# Mutating a nanobody against a bacterial glutaredoxin family protein

The target is a bacterial glutaredoxin family protein: MPEVTVYTTSTCPWCSKLKSFLKEEGISFTEVNVGEDPEAARRMVKLTGQRSVPVTTIDEQIIIGYDPDGIRAALADVEAGES

The starting nanobody, numbered sequentially along its chain: QVQLQESGGGLVMTGGSLRLSCAVSGRTSSIDTMAWFRQAPGKEREFVSGMLLEGGNTYSADSVKDRFTISRDKTKNTVYLQMNSLKPEDTAVYYCAAGNLGSTVISLNRRRYDYWGQGTQVTVSS

The two are predicted to dock like this:
Amino acid sequence: MPEVTVYTTSTCPWCSKLKSFLKEEGISFTEVNVGEDPEAARRMVKLTGQRSVPVTTIDEQIIIGYDPDGIRAALADVEAGES
Amino acid sequence: QVQLQESGGGLVMTGGSLRLSCAVSGRTSSIDTMAWFRQAPGKEREFVSGMLLEGGNTYSADSVKDRFTISRDKTKNTVYLQMNSLKPEDTAVYYCAAGNLGSTVISLNRRRYDYWGQGTQVTVSS
């Protein structure tokens, strides 16, 4: 199963919309709220190169911002696998 | 229908700098992400640095992120890789790649990129 992580803040409307999209699609994900944790924010920047939320990682792919189509494409690519 | 042409490779001493260029032509409206990969002899082609063409966000591999910078000249349809503080382990053929991944997606996976240049050799001597 692909490893999906979403970096968010509590006051981010697009983060809320993204989480709703993932739930509606039945996609399991780990949420990392970086808004009240400077250490988590630094880890997000180190891992993803991004300073703004939402950021979604799916294995080797980094999706910046709210992009349901990008998330679907990344999941399809991972699930197709390498043969 | 996208063509990529790398240039700027060559021989340089350890600690030196090079700037690679990737000229993009053809149906450029169909790509949204570009990246540099490199391949050393006997190794797999590996991700170096990538960029979203819209918005300009970038991501670079940990091994190069303090030394290499990807950038773009929007007026010339050209993407650059500025390589500073070069080391012998940076010796490789460097490839420019492009794809339609989604306007917000950068991938470390070479299979996500449909268009590739011919490569340019970078050799860093001690």

All structures and binding effects here are computed, and none has been tested experimentally.

## Trial 1: asparagine 109 to arginine

Asn109, in the binder's CDR3 loop, only grazes the target's Glu60 and Asp77. What is the predicted binding outcome of arginine here?

A large reduction, with no reliable bound structure. Arginine looks like a natural partner for these acidic residues, but opposite charge alone does not seem to be enough.

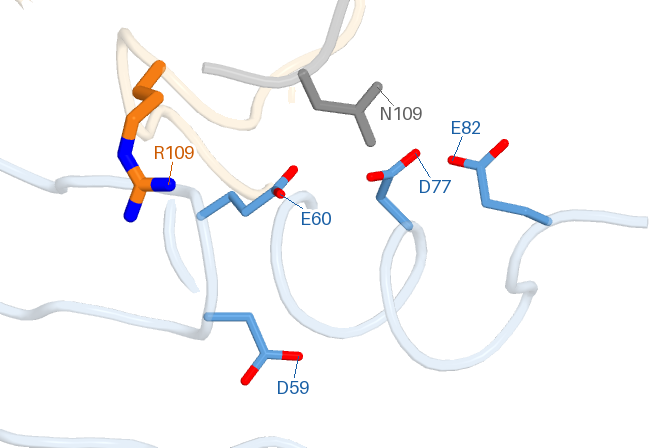
Asparagine 109 to arginine, overlaid on the earlier pose near Glu60 and Asp77, with the old side chain gray, the new one orange and target residues blue. In every panel, a dashed line is a polar contact in that particular model; the discussion ignores those that don't recur across predictions.

## Trial 2: valine 105 to threonine

The binder's Val105 (CDR3) brushes the target's Gln61, Ile62, Ile63 and Gly70. Would threonine tighten or loosen the modeled grip?

Neither, likely. Thr105 still brushes Gln61 through Ile63, and the binder's Leu108 now rests against Glu60. Threonine's similar size and branching may explain the tolerance. The starting design stays.

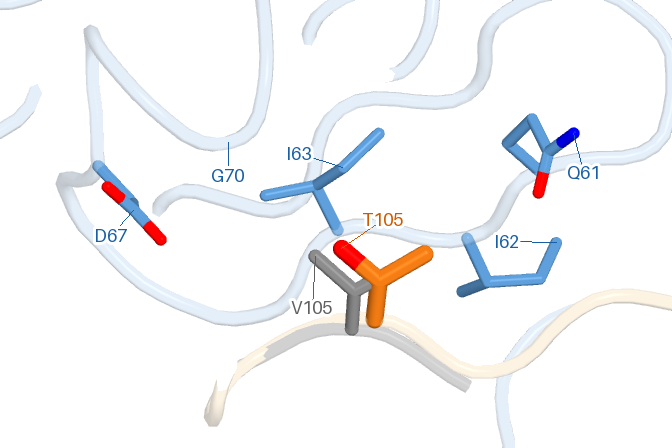
Valine 105 to threonine, beside the target's Gln61, Ile62 and Ile63.

## Trial 3: isoleucine 106 to valine, leucine 108 to aspartate, arginine 111 to leucine

In CDR3, Ile106 and Leu108 form backbone hydrogen bonds with the target's Ile62 and Glu60, respectively, while Arg111 has no stable contact. Is this variant predicted to bind worse than the best design so far?

Yes, much worse, and its position on the target is uncertain. Aspartate may be repelled by Glu60, though the three mutations cannot be separated.

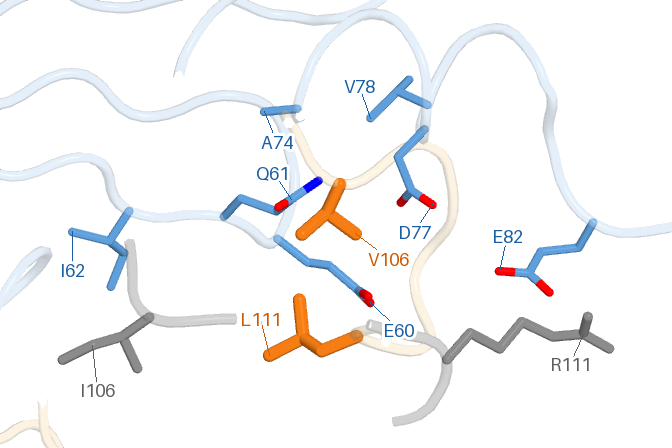
Isoleucine 106 to valine and arginine 111 to leucine, overlaid on the earlier pose near the target's Ile62 and Asp77.

## Trial 4: leucine 52 to isoleucine

The binder's Leu52, in CDR2, lies against the target's Ile64. Is isoleucine a gain-of-affinity substitution?

No, predicted affinity falls, and no dependable complex emerges. Isoleucine is equally hydrophobic but branches closer to the backbone, suggesting that shape matters here.

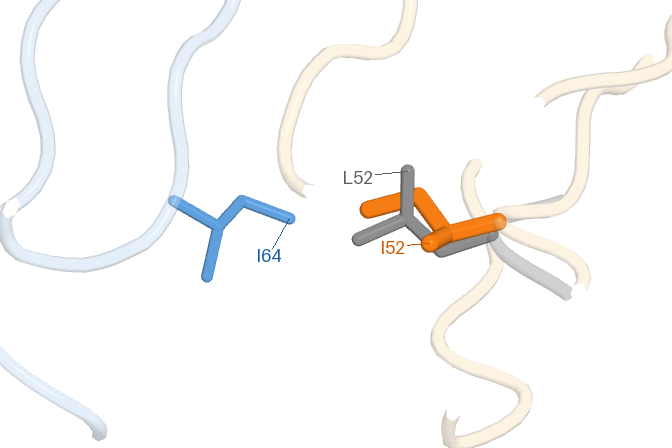
Leucine 52 to isoleucine, beside the target's Ile64.

## Trial 5: leucine 52 to histidine

Leu52 and its contact with the target's Ile64 remain in place. Is histidine an upgrade?

No, a large predicted downgrade, again without a trustworthy structure. A flat, polar ring probably matches Ile64 poorly. Both replacements point to a preference for leucine's shape and nonpolar character.

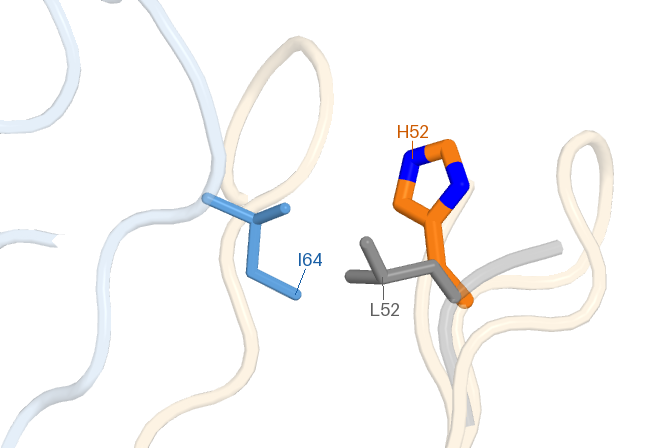
Leucine 52 to histidine, beside the target's Ile64.

## Trial 6: glycine 102 to glutamate, leucine 108 to isoleucine, arginine 112 to isoleucine

In CDR3, Gly102 has no lasting contact and Leu108 pairs with the backbone of the target's Glu60. Arg112 hydrogen-bonds to Gln61 and leans on Asp77. Is the binder expected to bind better with these mutations?

No, far worse, with no convincing placement. Removing a positive charge and adding a negative one may both be costly against this acidic surface.

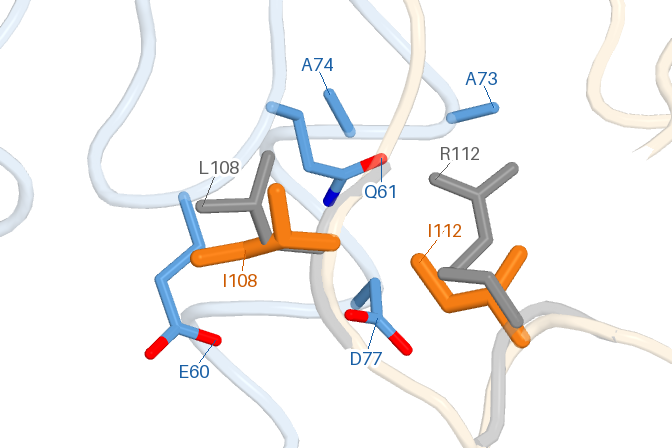
Arginine 112 to isoleucine and leucine 108 to isoleucine, overlaid on the earlier pose near the target's Glu60, Gln61 and Asp77.

## Trial 7: asparagine 109 to tyrosine

The binder's Asn109 still sits at the fringe of the target's Glu60 and Asp77. What does tyrosine do to predicted binding?

It reduces it sharply, leaving the complex unresolved. The starting design may struggle to fit a large residue here, though the sparse contacts do not establish that.

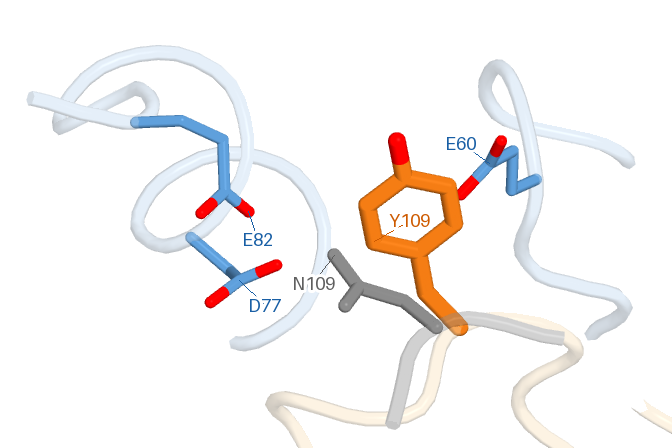
Asparagine 109 to tyrosine, overlaid on the earlier pose near the target's Glu60 and Asp77.

## Trial 8: glycine 99 to alanine, threonine 104 to serine, valine 105 to threonine

In CDR3, Gly99 has no steady contact and Val105 only light ones. Thr104 touches and hydrogen-bonds to the target's Ile64, backbone to backbone, and Asp67. Would these mutations tighten or loosen the modeled grip?

Tighten it greatly, and all three carry forward. Ser104 keeps those hydrogen bonds and adds one to Ile64's backbone. Thr105 settles against Gln61 and Ile63, and the binder's Asn109 against Glu60. Ala99 stays off the target but might stiffen the loop. Since Thr105 alone was neutral, the gain seems to need at least one of the others.

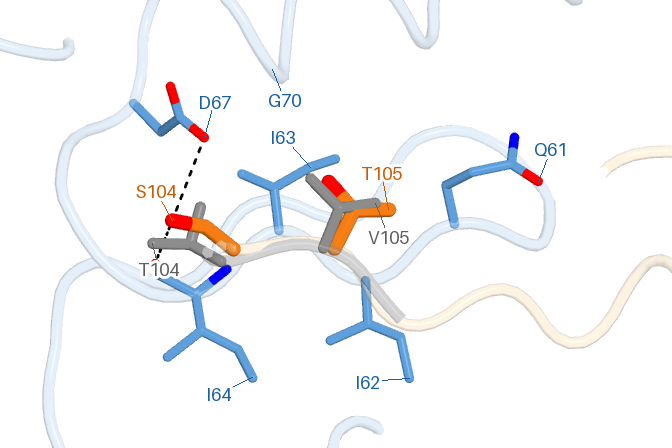
Threonine 104 to serine and valine 105 to threonine, along the target's Gln61 through Ile64 and Asp67.

## Trial 9: serine 104 to threonine, leucine 108 to tyrosine, asparagine 109 to arginine

The binder's Ser104 bonds to the target's Ile64 and Asp67, Leu108 pairs with Glu60's backbone, and Asn109 touches Glu60. Is this variant predicted to bind worse than the best design so far?

Yes, it is worse. Tyr108 lies against Glu60, and Arg109 and Arg111 form salt bridges with Asp77. However, Thr104 lacks serine's extra bond, Thr105 pulls away from Gln61 and Ile63, and Arg112 loses its packing against Gln61. The new charge pairs may come at the expense of overall fit.

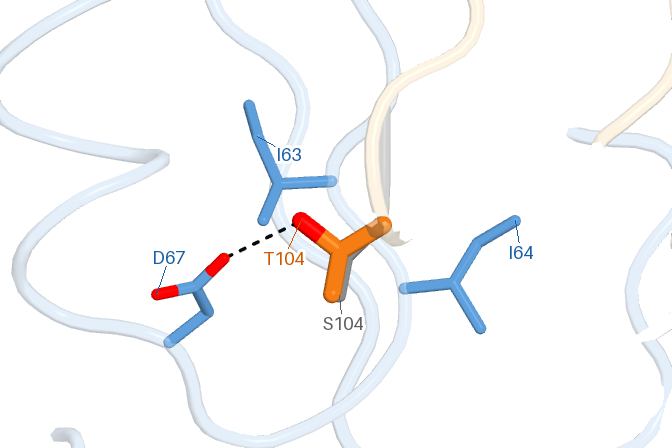
Serine 104 to threonine, beside the target's Ile64 and Asp67.

## Trial 10: threonine 58 to glutamine, isoleucine 106 to serine, arginine 111 to histidine

The binder's Thr58 (CDR2) skims the target's Gly49 and Gln50, Ile106 pairs with Ile62's backbone, and Arg111 has no firm contact. Do these mutations raise affinity?

No, predicted affinity drops steeply, with no credible bound arrangement. Serine may support the backbone pairing less well than strand-favoring isoleucine, but the other mutations could also contribute.

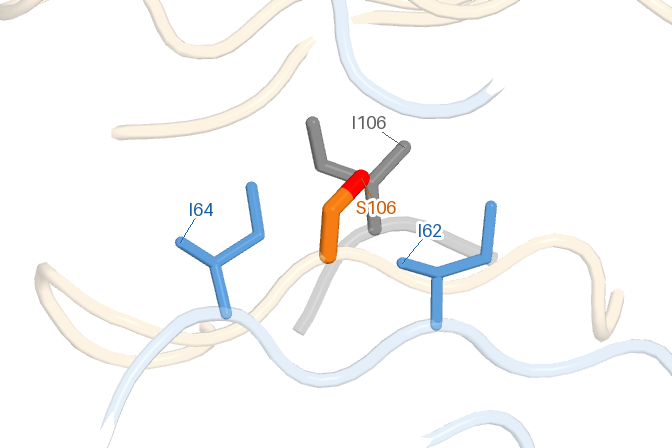
Isoleucine 106 to serine, beside the target's Ile62 and Ile64.

## Trial 11: asparagine 57 to valine, glycine 102 to histidine, serine 107 to glycine

The binder's Asn57 (CDR2) hydrogen-bonds to the target's Gln50 and touches Ile64. In CDR3, Gly102 grazes Asp67 and Ser107 hydrogen-bonds to Gln61. Is this set an upgrade?

No, a large predicted downgrade, with the binder's placement in doubt. Valine and glycine cannot form side-chain hydrogen bonds, a plausible part of the loss.

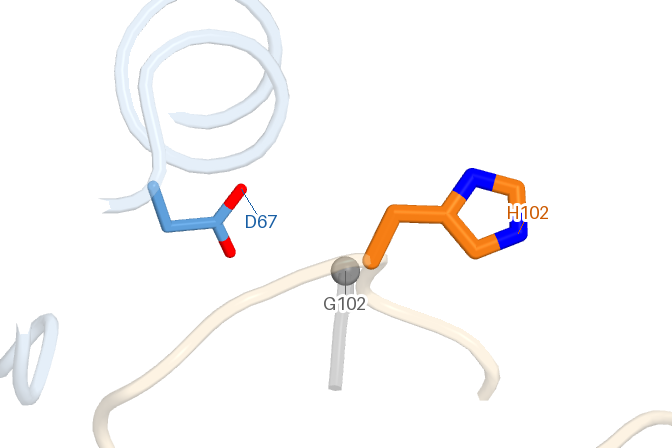
Glycine 102 to histidine, overlaid on the earlier pose near the target's Asp67.

## Trial 12: asparagine 109 to arginine

In the best design so far, from trial 8, Asn109 rests against the target's Glu60. Is the binder expected to bind better with arginine?

No, far worse, and no reliable complex forms in the model. These surroundings apparently do not let the longer side chain exploit the nearby acids.

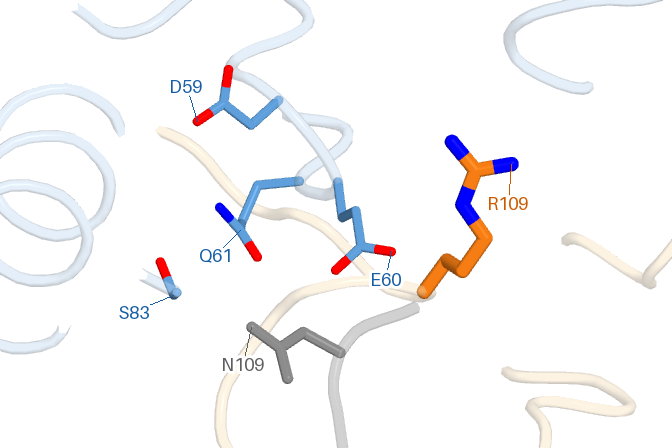
Asparagine 109 to arginine, overlaid on the earlier pose near the target's Asp59, Glu60 and Gln61.

## Trial 13: tyrosine 59 to glutamate, serine 107 to glycine, arginine 112 to asparagine

The binder's Tyr59 (CDR2) covers the target's Thr48, Gly49 and Ile62. Ser107 bonds to Gln61, while Arg112 touches Gln61 and forms a salt bridge with Asp77. What is the predicted binding outcome?

A large reduction, without a well-defined complex. Putting a charge on a fairly nonpolar patch, removing a hydroxyl and breaking a salt bridge could each hurt.

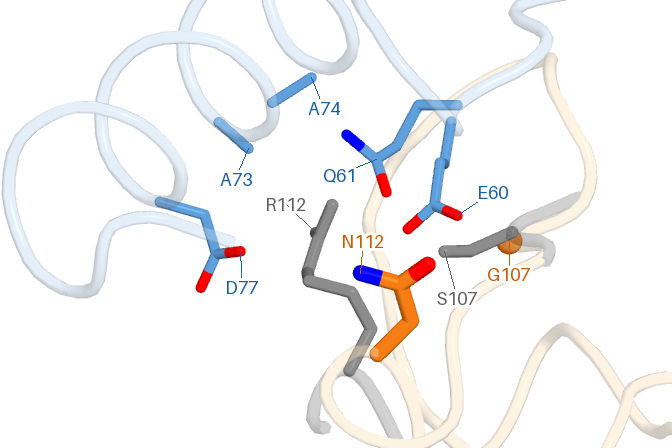
Arginine 112 to asparagine and serine 107 to glycine, overlaid on the earlier pose near the target's Gln61 and Asp77.

## Trial 14: isoleucine 106 to leucine

The binder's Ile106 pairs its backbone with the target's Ile62. Would leucine tighten or loosen the modeled grip?

Loosen it. The backbone bond survives, but neighboring Thr105 no longer sits snugly against Gln61. Isoleucine's particular shape may help hold this stretch in position.

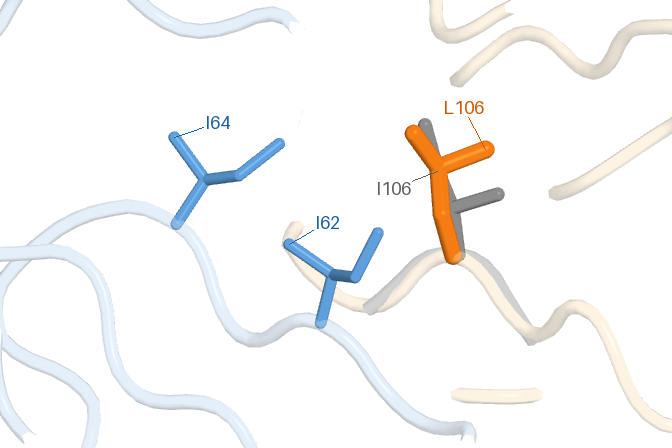
Isoleucine 106 to leucine, beside the target's Ile62 and Ile64.

## Trial 15: tyrosine 59 to valine, serine 104 to threonine, leucine 108 to tyrosine

The binder's Tyr59 lies on the target's Thr48, Gly49 and Ile62. Ser104 bonds to Ile64 and Asp67, and Leu108 to Glu60's backbone. Is this variant predicted to bind worse than the best design so far?

No, it is better, and all three mutations are kept. Val59 covers the same patch, and Thr104 loses only serine's extra bond. Tyr108 keeps the backbone pairing, adds contact with Glu60 and Ile62, and hydrogen-bonds to the backbone of the target's Leu47. Asn109 gains a hydrogen bond to Glu60. The smaller residue at 59 may make room for the ring at 108.

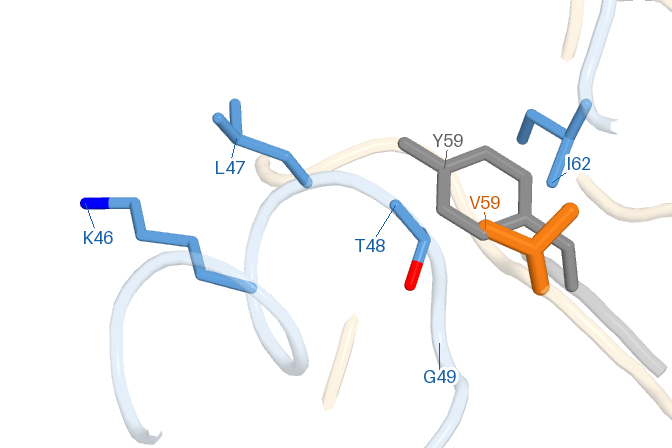
Tyrosine 59 to valine, beside the target's Thr48, Gly49 and Ile62.

## Trial 16: valine 59 to aspartate, threonine 104 to leucine, tyrosine 108 to glycine

The binder's Val59 covers the target's Thr48, Gly49 and Ile62, Thr104 bonds to Ile64 and Asp67, and Tyr108 contacts Leu47, Glu60 and Ile62. Do these mutations raise affinity?

No, predicted affinity falls heavily, and the binding geometry is uncertain. Likely contributors are the charge near Ile62, the missing hydroxyl beside Asp67 and the lost ring.

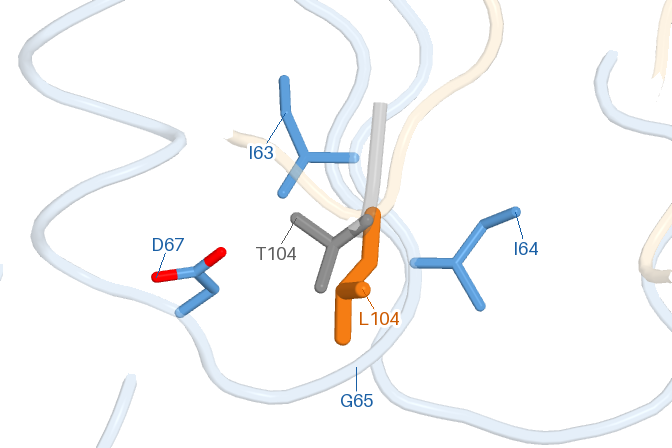
Threonine 104 to leucine, overlaid on the earlier pose near the target's Ile64 and Asp67.

## Trial 17: asparagine 109 to arginine

In the best design so far, from trial 15, Asn109 touches and hydrogen-bonds to the target's Glu60. Is arginine an upgrade?

Yes, a predicted upgrade, and it is kept. Arg109 lies along Glu60, Gln61 and Val78 and forms a salt bridge with Asp77. The binder's Arg111 gains a bond to Asp77's backbone, and its framework Lys65 gains one to the backbone of the target's Lys46. Ser107 loses its bond to Gln61, and Tyr108 its bond to Leu47.

This design differs from trial 9's only in having valine at 59, so that residue appears to let the combination of Tyr108 and Arg109 pay off.

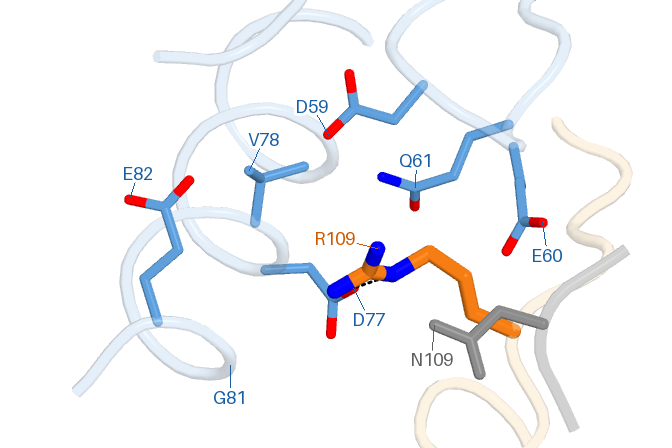
Asparagine 109 to arginine, among the target's Glu60, Gln61, Asp77 and Val78.

## Trial 18: glycine 102 to arginine

The binder's Gly102 just brushes the target's Asp67. Is the binder expected to bind better with arginine?

No, about the same, so glycine stays. Arg102 finds no steady partner, which probably explains the indifference. Nearby Thr104 trades its packing on Asp67 for contact with Ile64 and extra hydrogen bonding to both.

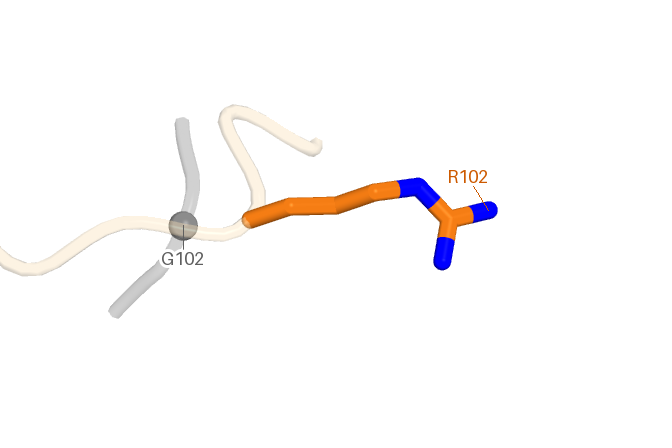
Glycine 102 to arginine, with no target residue close enough to be drawn.

## Trial 19: arginine 109 to aspartate, arginine 111 to valine, arginine 112 to phenylalanine

These CDR3 arginines all form salt bridges with the target's Asp77 and also reach Glu60, Gln61, Val78 and Ala80 between them. What is the predicted binding outcome of replacing them?

A large reduction, with no dependable complex. The positive cluster disappears and an aspartate takes a position facing acidic residues, so charge mismatch is the likely cause.

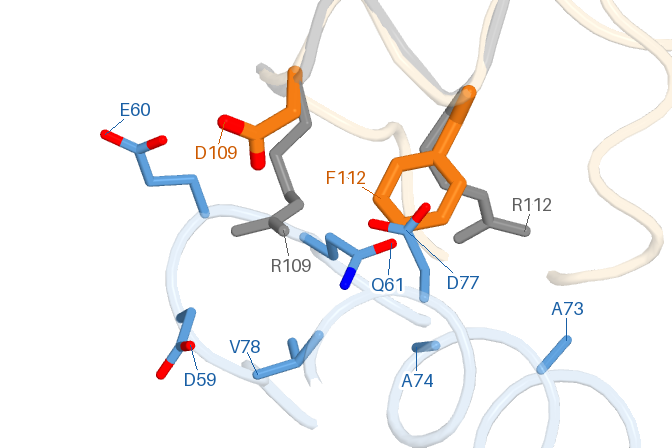
Arginine 112 to phenylalanine and arginine 109 to aspartate, overlaid on the earlier pose near the target's Glu60, Gln61 and Asp77.

## What this target wants from a binder

The best design overall comes from trial 17. It carries Val59, Ala99, Thr105, Tyr108 and Arg109, has a confidently modeled interface, and is predicted to bind far better than the start.

Its sequence: QVQLQESGGGLVMTGGSLRLSCAVSGRTSSIDTMAWFRQAPGKEREFVSGMLLEGGNTVSADSVKDRFTISRDKTKNTVYLQMNSLKPEDTAVYYCAAANLGSTTISYRRRRYDYWGQGTQVTVSS

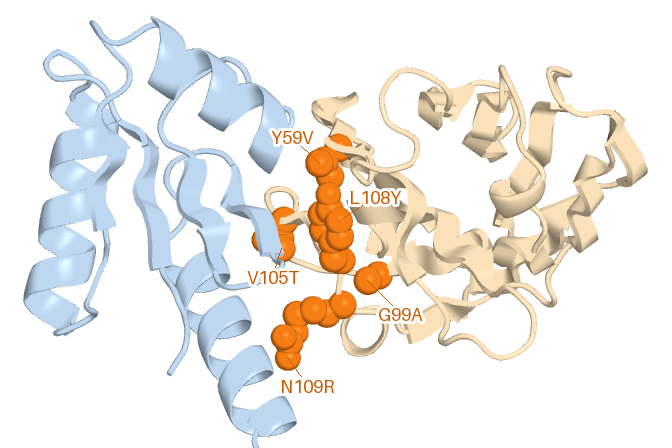
The final complex, with the target pale blue, the binder pale orange and side chains that differ from the start as orange spheres.

The predictions favor a CDR3 whose positions 104, 106 and 108 pair backbones with the target's Ile64, Ile62 and Glu60. They favor a small hydroxyl side chain at 104 for Asp67, isoleucine at 106, and tyrosine at 108 alongside a compact, nonpolar Val59 over Thr48 and Ile62. Ala99 and Thr105 belong to a favorable combination, though their separate contributions are unclear.

In CDR2, the models favor Leu52 against the target's Ile64, with Asn57 and the backbone of Thr58 bonding to Gln50. Arginines at 109, 111 and 112 suit Asp77, but Arg109 helps only in the design that already has Val59, Thr104 and Tyr108.

The predictions argue against even conservative swaps at 52 and 106. They also disfavor combinations that put acids at 59, 102, 108 or 109, or that remove Arg112 or the hydroxyl at 104 or 107.